Substitutions in a minibinder against a Vibrio vulnificus acetyltransferase

A tyrosine on one strand of the target sat where a helix and a strand of the 66-residue starting minibinder came together. The target was a GNAT family N-acetyltransferase from Vibrio vulnificus, possibly a single domain of it.

Target sequence: ERIQERQSEAGWFYIHIWLDGKLVGQLEFRSFSPEPETGYVHLVYLLPEVRGSGLSQQVQVYLESELARAGCNRAVLSVSRTNARALRFYKRNGWVYCCANPKHDETDFYQLQLRA

Starting binder: MKKLTFTPFPLEITEEEEENIEELTAEEIDRFLAEALREGDLKAIKRASAAAKRLAERNGSFAFAD

Predicted complex (target, then binder):
Amino acid sequence: ERIQERQSEAGWFYIHIWLDGKLVGQLEFRSFSPEPETGYVHLVYLLPEVRGSGLSQQVQVYLESELARAGCNRAVLSVSRTNARALRFYKRNGWVYCCANPKHDETDFYQLQLRA
Amino acid sequence: MKKLTFTPFPLEITEEEEENIEELTAEEIDRFLAEALREGDLKAIKRASAAAKRLAERNGSFAFAD
């Protein structure tokens, strides 16, 4: 007798980020979206006191690895045009403008290729 | 350079909790989540995470890492 359990929110990922045994951040993303093999990123968070030290690249690398492991070859997100902080982070980490979000007036979609 | 580590956690929200998710701005989520993480307050982290998920679904994704 075998029991296979799927999470009630299969494909959703909530990740605690630690530095020196202390909580310093959090990730929220999913390995599915309306497009096949395409993940979606909701939140990339580090505490203010650990920003600006180059650690954010480790977060991006982890995110890419986990989405690829989950079967994605691409990721997307939507972000407000006025969210300069988020846009700076995403653009630095290789996210590329895709198109305006037709559902939300102020937001655009950005995309990232996960497989070389 | 110091190394981050990553651990998954479950965000399991009941239908009743879903109905009571706080409607926060991105700035409020930044503040609320920072306080919760610094304290290691798992209940507060759950509430902030639910609020962030709801806001991201409406208003787009957030990055507070730079």

All structures and binding effects here were computed, and only experiments could confirm them. Each mutant was compared with the parent, meaning the best design up to that point. Substituted residues belong to the binder, and the partners they touched belong to the target.

Mutant 1. Leu4 to His, Leu11 to Tyr and Gly60 to Val changed binder loops. Leu4 had rested against the target's Ile17, Leu19, Leu55 and Gln58, Leu11 lay on Tyr14, and Gly60 grazed Ser78. The predicted verdict was destabilizing for binding. His4 lost Ile17 and Leu19, Tyr11 kept its partner, and Val60 made only glancing contacts. The lost nonpolar packing may have mattered, but it was not tested alone.

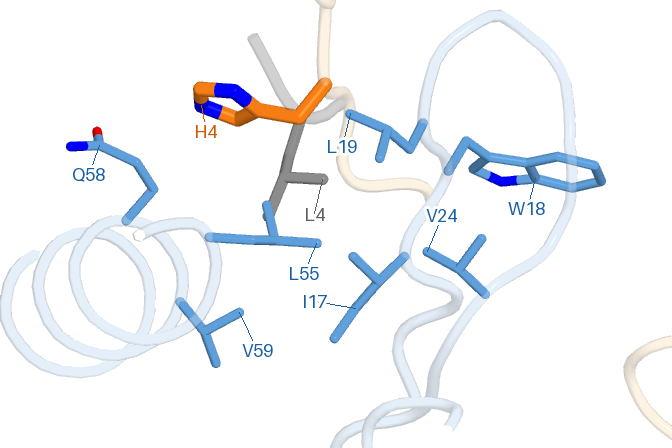
Leu4 to His near target Ile17, Leu19 and Leu55, with the old side chain gray, the new one orange and target residues blue. In every panel, a dashed line is a polar contact in that particular model; some don't hold up in repeat predictions, and the text doesn't count them.

Mutant 2. Leu33 to Trp, Leu37 to Lys and Arg38 to Gly altered the second helix. Both leucines had touched the target's Tyr45, Leu37 also covered Leu23, Gly25 and Leu47, and Arg38 paired with Glu49. The set was expected to weaken binding. Trp33 spread across Leu23 through Gln26, Lys37 left Gly25 and Tyr45 for a salt bridge with Glu49, and Gly38 lost contact. The bulky indole may have shifted the helix.

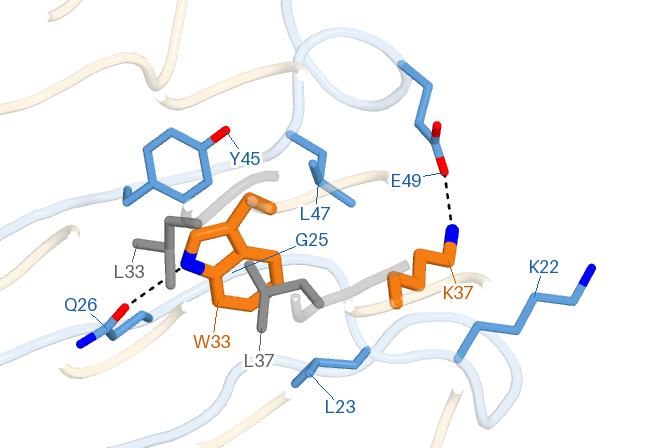
Leu37 to Lys and Leu33 to Trp, with target Leu23, Tyr45, Leu47 and Glu49.

Mutant 3. Phe9 to His, Leu11 to Tyr and Ala52 to Asp were combined. Phe9 had covered the target's Tyr14, Ile15, His16 and Gln26, Leu11 met Tyr14, and Ala52 brushed Glu28 and Leu43. Modelled binding showed a loss relative to the parent. His9 kept the backbone bond to Tyr14 but packed only against His16. Reduced coverage, or placing Asp52 near acidic Glu28, could explain the loss.

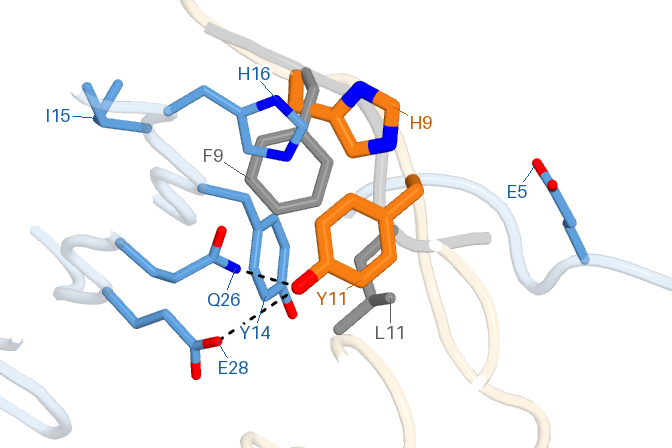
Phe9 to His and Leu11 to Tyr, with target Tyr14, His16 and Gln26.

Mutant 4. Phe9 to Tyr came with Arg58 to Asn and Asn59 to Asp. Phe9 had spanned the target's Tyr14 to His16, Arg58 made a backbone hydrogen bond to His104, and Asn59 skimmed Ser80 and Thr107. The binder was predicted to stick worse than the parent. Tyr9 kept the ring's contacts and added a hydrogen bond to Gln26, while Asp59 took over His104. These local contacts did not explain the decline.

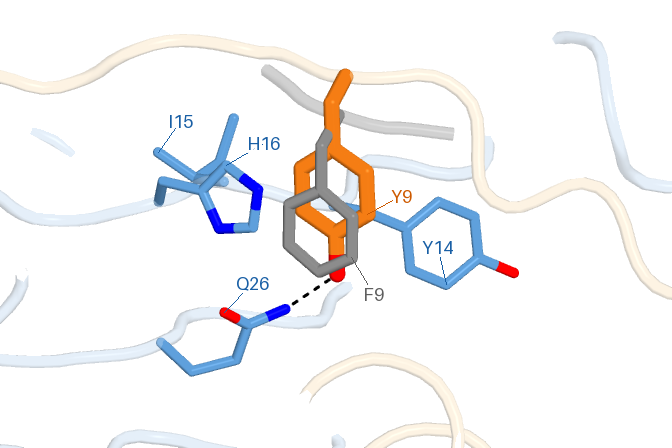
Phe9 to Tyr beside target Tyr14, Ile15, His16 and Gln26.

Mutant 5. The substitutions were Phe6 to Met, Phe9 to Ile, Asp30 to Val and Arg58 to Phe. Phe6 had nestled among the target's Ile15, Ile17, Leu27, Val59 and Tyr62, and Phe9 covered the neighboring strand surface. Asp30 bonded to Tyr45 and Arg51, and Arg58 to His104. The combination was computed to be unfavorable. Met6 missed Leu27, Ile9 missed Ile15 and Gln26, and Val30 and Phe58 lost the polar bonds. Several losses probably added up.

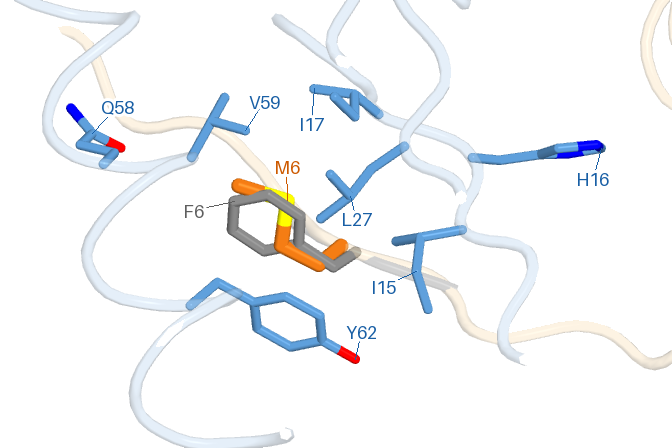
Phe6 to Met among target Ile15, Ile17, Leu27, Val59 and Tyr62.

Mutant 6. Leu4 to Phe, Thr7 to Met, Ser61 to Leu and Ala65 to Asp were introduced. Leu4 had occupied the patch around the target's Leu55, Thr7 bonded to His16 and Trp18, Ser61 bonded to the Val41 and Ser78 backbones, and Ala65 touched Leu46 and Phe89. Predicted affinity fell sharply. Phe4 gained nonpolar neighbors, but Leu61 lost its bonds, Asp65 disengaged, and the binder's second strand lost pairing with His42, Val44 and Leu46. That unzipping was the likeliest cause.

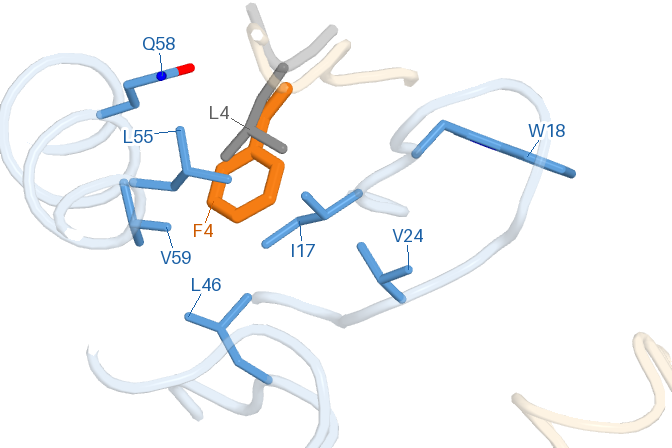
Leu4 to Phe with target Ile17, Val24, Leu46, Leu55 and Val59.

Mutant 7. This carried Pro8 to Ala, Phe9 to Met, Leu37 to Ala and Ala63 to Gly. Pro8 had grazed the target's Tyr14 and Ile15, which Phe9 covered. Leu37 lay between Leu23 and Tyr45, and Ala63 fitted against Ala86, Phe89 and Tyr90. The computed verdict was strongly destabilizing. Met9 lost Ile15 and Gln26, Ala37 lost Gly25 and Tyr45, and Gly63 kept only faint contact. Thinner packing at several sites probably contributed.

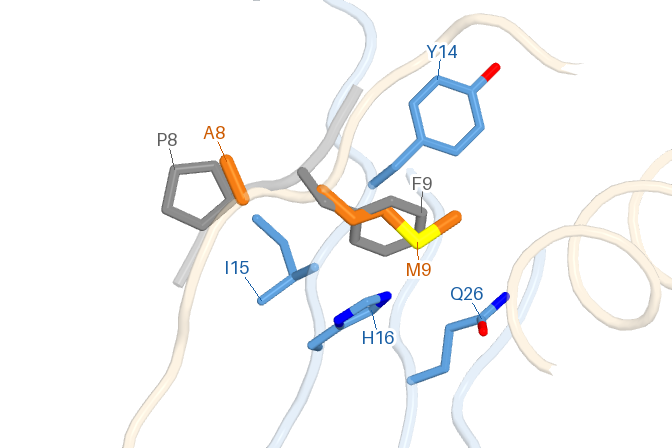
Phe9 to Met and Pro8 to Ala, with target Tyr14, Ile15 and His16.

Mutant 8. Phe9 to Ser, Leu37 to Met and Ser61 to Asn replaced residues that had met the target around Tyr14, Leu23 and Val41, respectively. They were expected to weaken binding. Ser9 bonded to His16 but lost Ile15 and Gln26, and Met37 kept leucine's partners. Asn61 still bonded to the target backbone, but the binder's adjacent Phe62 lost its pairing with His42. Either the missing ring or the disturbed strand could have been responsible.

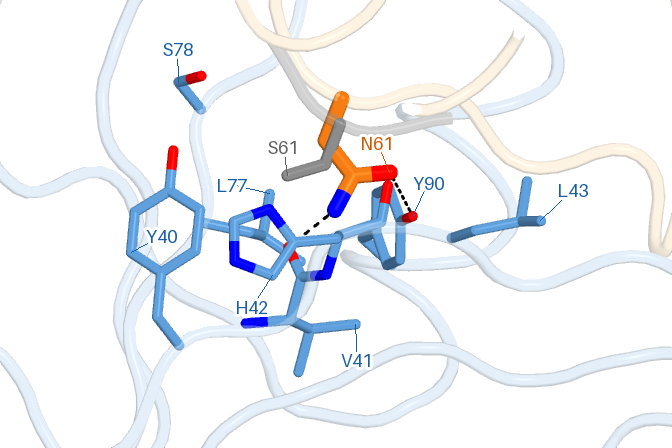
Ser61 to Asn near target Val41, His42 and Ser78.

Mutant 9. Pro8 to Lys, Lys53 to Phe and Asp66 to Glu were tested. Pro8 had made little contact, Lys53 engaged the target's Glu9, Trp12 and Tyr14, and Asp66 met Phe89 and Arg92. Modelled binding came out roughly level with the parent. Lys8 leaned on Phe13 and Ile15, Phe53 traded polar bonds for packing around Trp12, and Glu66 kept the Arg92 salt bridge while adding Ser56 and Arg85. Gains and losses may have cancelled.

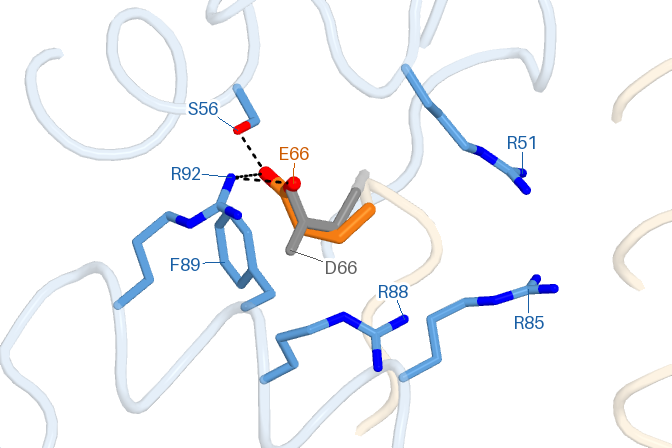
Asp66 to Glu with target Ser56, Arg85, Phe89 and Arg92.

Mutant 10. Leu4 to Lys, Arg38 to Lys and Ala65 to Val were combined. Leu4 had reached the target's Ile17 and Leu19, Arg38 met Leu47 and Glu49, and Ala65 touched Leu46 and Phe89. The binder was predicted to stick about as well as the parent. Lys38 preserved the salt bridge and Val65 added Val44. Lys4 lost the same packing as His4 in mutant 1, suggesting that this loss was tolerable or could be offset.

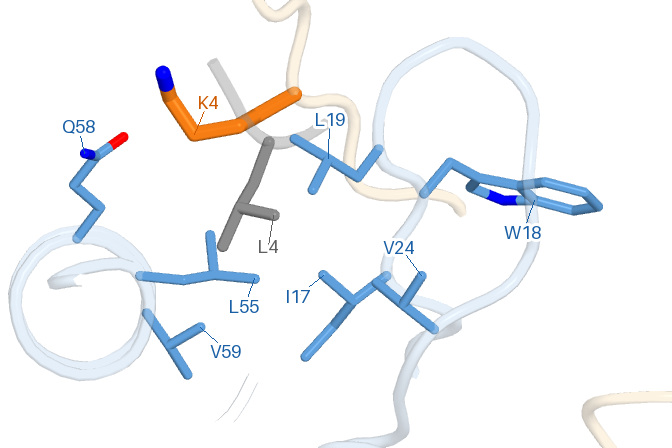
Leu4 to Lys near target Ile17, Leu19, Leu55 and Gln58.

Mutant 11. The substitutions were Leu11 to Gln, Ser49 to Arg and Lys53 to Glu. Leu11 had touched the target's Tyr14, Ser49 bonded to Gln26, and Lys53 paired with Glu9. The set was computed to be about neutral. Gln11 kept Tyr14, Arg49 formed a salt bridge with Glu28, and Glu53 formed one with Arg6. Glu53 also sat close to Glu28, so repulsion may have offset the new attractions.

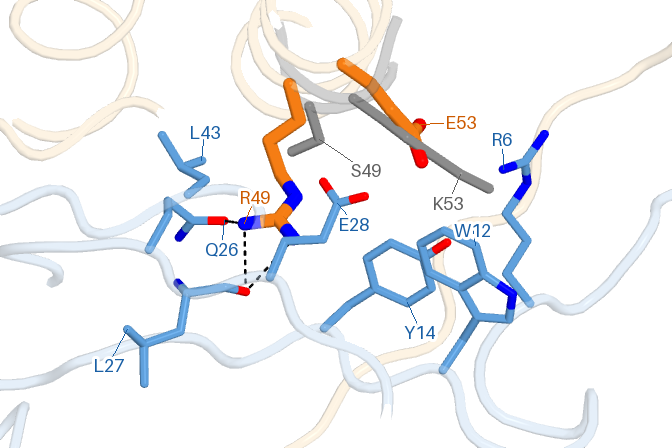
Ser49 to Arg and Lys53 to Glu, with target Arg6, Gln26 and Glu28.

Mutant 12. Ala34 to Gly and Leu42 to Glu changed helical residues with little contact, Ala34 brushing the target's Tyr45 and Leu47, and Leu42 brushing His16. The pair raised predicted affinity and was carried into the new parent. Gly34 made a backbone hydrogen bond to Tyr45, while Glu42 had no lasting contact. Removing the methyl group may have let the tyrosine approach the helix, although neither substitution was isolated.

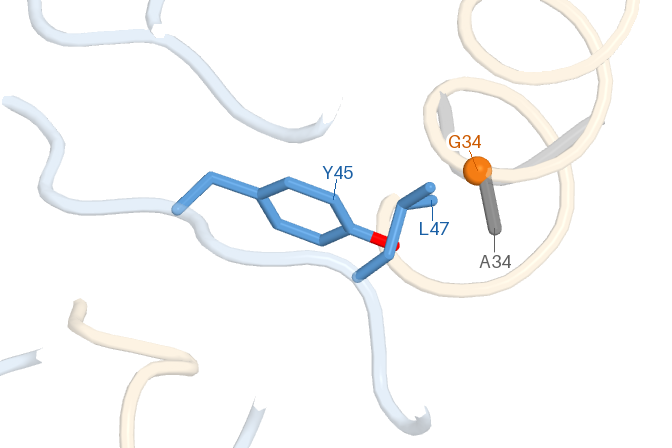
Ala34 to Gly beside target Tyr45 and Leu47.

Mutant 13. Phe6 to Leu, Glu18 to Ser and Asp30 to Gln came together. Phe6 had filled the pocket containing the target's Leu27 and Val59, Glu18 lay off the interface, and Asp30 bonded to Tyr45 and Arg51. The predicted verdict was destabilizing. Leu6 no longer reached Leu27 or Val59, Gln30 lacked the salt bridge, and the binder's Gly34 lost its Tyr45 bond. An underfilled pocket and the missing charge were plausible causes.

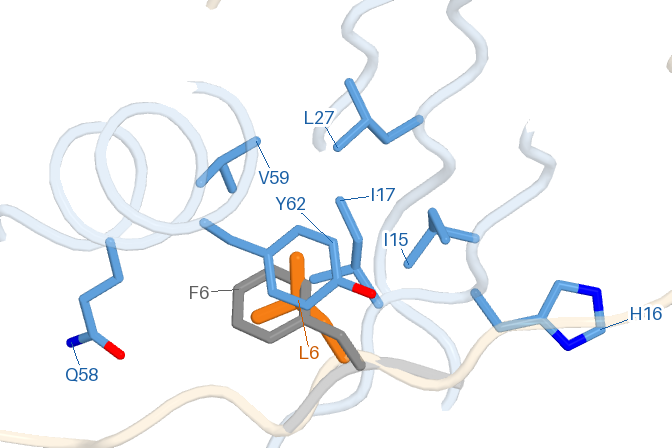
Phe6 to Leu among target Ile15, Ile17, Leu27, Val59 and Tyr62.

Mutant 14. Phe6 to Arg and Asp66 to Tyr replaced the ring in that pocket and the terminal acid, which had contacted the target's Ser56, Arg85, Phe89 and Arg92. They were expected to weaken binding greatly. Arg6 missed Leu27 and Val59, and Tyr66 gained Arg51 and Gly52 but lost the Arg92 salt bridge. Placing a charge among nonpolar side chains was probably costly.

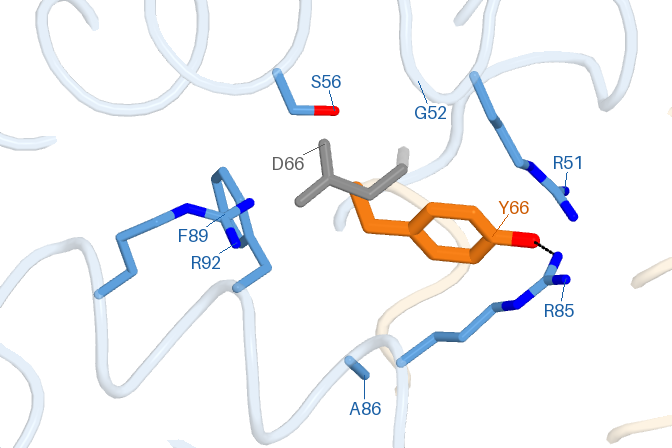
Asp66 to Tyr with target Arg51, Arg85, Phe89 and Arg92.

Mutant 15. Glu12 to Arg accompanied Leu37 to Val. Glu12 had no steady partner, while Leu37 covered the target's Leu23, Gly25, Tyr45 and Leu47. Modelled binding showed a large loss relative to the parent. Arg12 stayed unengaged, and Val37 exchanged Gly25 and Tyr45 for Val24. A short, β-branched side chain may have suited both helix and surface poorly, though the charge reversal could also have contributed.

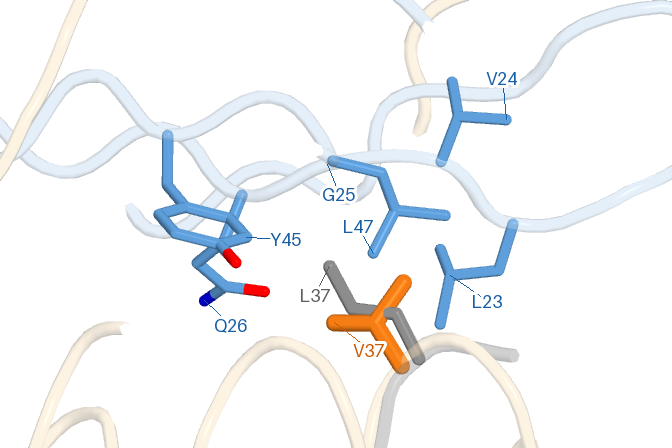
Leu37 to Val near target Leu23, Val24, Gly25 and Tyr45.

Mutant 16. Glu15 to Pro, Leu37 to Asn and Ala56 to Ser were introduced. Glu15 had been clear of the target, Leu37 held the contacts just described, and Ala56 rested on the target's His42. This binder was predicted to stick better and became the parent. Asn37 gave up Tyr45 but kept Gly25, unlike Lys, Ala and Val, and hydrogen-bonded to Gln26. Ser56 added a hydrogen bond to His42, and Pro15 remained unengaged. Small polar groups apparently suited these partners, though no single substitution could be credited.

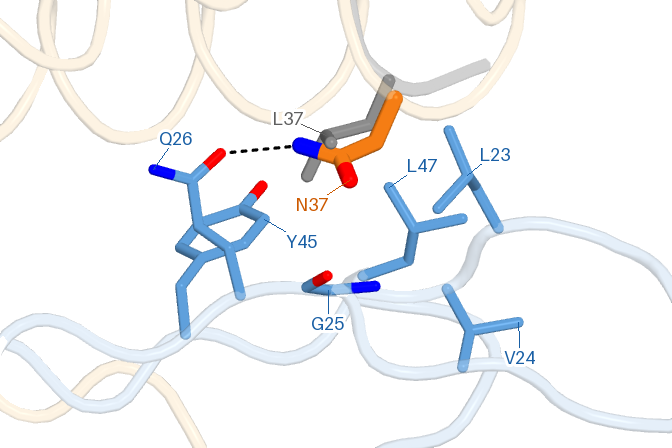
Leu37 to Asn with target Leu23, Gly25, Gln26 and Leu47.

Mutant 17. This carried Leu4 to Phe, Phe9 to Ile and Ala63 to Met. Leu4 had lain by the target's Ile17 and Leu55, Phe9 covered Tyr14 to His16, and Ala63 met Ala86, Phe89 and Tyr90. The set was computed to be highly unfavorable. Phe4 added Val24, Leu46, Val50 and Val59, Met63 added Val44, and Ile9 lost Ile15. The extra contacts may have reflected crowding.

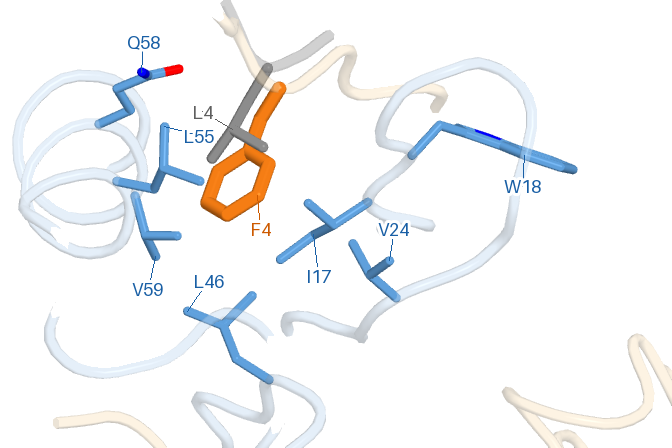
Leu4 to Phe among target Ile17, Val24, Leu46, Leu55 and Val59.

Mutant 18. Leu11 to Met and Phe62 to Tyr were combined. Leu11 had touched the target's Tyr14, while Phe62, in the second strand, made backbone bonds to His42, Val44 and Tyr90. Predicted affinity dropped steeply. Met11 kept its partner, and the new tyrosine stayed paired but lost the Tyr90 bond. Its hydroxyl may have been hard to accommodate, although the contacts explained little of so large a drop.

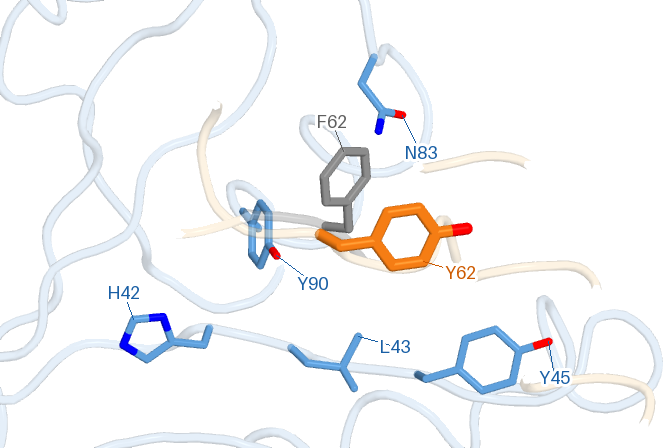
Binder Phe62 to Tyr near target His42, Leu43 and Tyr90.

Mutant 19. The substitutions were Lys2 to Pro, Ile13 to Leu, Asp30 to Glu and Phe62 to Leu. Lys2 had met the target's Leu19, Asp20 and Gln58, and Ile13 was unengaged. Asp30 bonded to Tyr45, Arg51 and Arg85, and Phe62 to His42, Val44 and Tyr90. The predicted verdict was stabilizing, and all were kept. Pro2 retained only Gln58, and Glu30 preserved both salt bridges. Leu62 held its backbone bonds and packed against Leu43, while the binder's Ser61 gained Tyr90. The smaller leucine may have seated the strand better, but it was not tested alone.

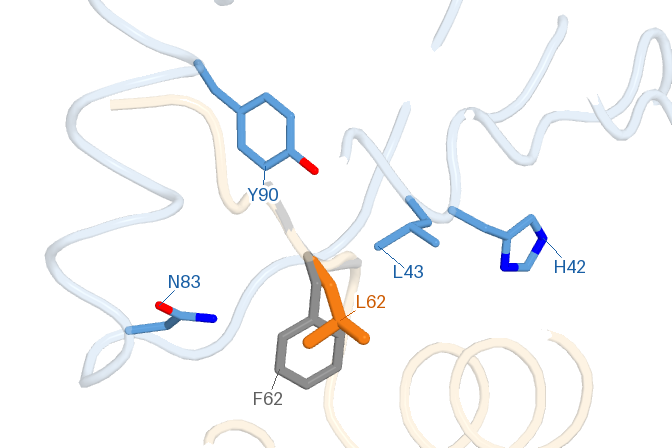
Phe62 to Leu near target His42, Leu43 and Tyr90.

The best design combined the substitutions of mutants 12, 16 and 19. It was predicted to bind far better than the starting binder, with a confidently modelled interface.

Final binder: MPKLTFTPFPLELTPEEEENIEELTAEEIERFLGEANREGDEKAIKRASAAAKRLSERNGSLAFAD

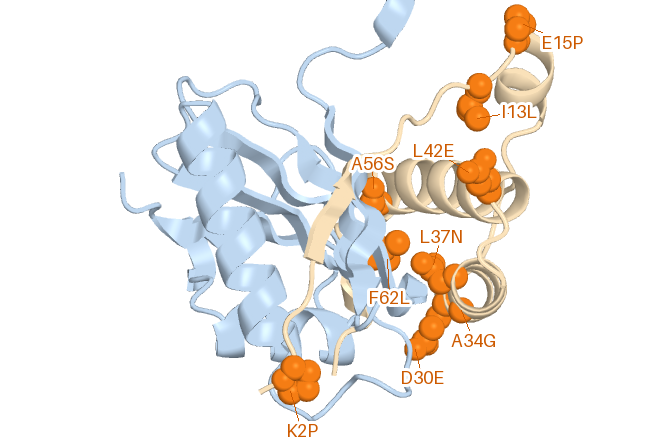
The whole final complex, with the target pale blue, the binder pale orange and side chains differing from the start as orange spheres.

The predictions favored a binder that paired backbones with the target along both Tyr14 to Trp18 and His42 to Leu46. On the first stretch, they favored binder Phe6 in the hydrophobic pocket and Phe9 across the strand, with Leu4 beside them. On the second, they favored compact binder side chains: Ser61 for backbone bonding, Leu62 against target Leu43, and Ala63 and Ala65 against target Phe89. Between these, the preferred binder had an acid at position 30 for target Arg51 and Arg85, Gly34 beside target Tyr45, and Asn37 and Ser56 bonding to target Gln26 and His42. It also kept a base at 38 for target Glu49 and an acid at 66 for target Arg92.

The predictions argued against replacing binder Phe6 or Phe9, removing the acid at 30, enlarging positions 4, 61 or 63, or using Gly at 63, Tyr at 62, Asp at 65, or Ala or Val at 37. Because every substitution was tested alongside others, each of these preferences remained an inference.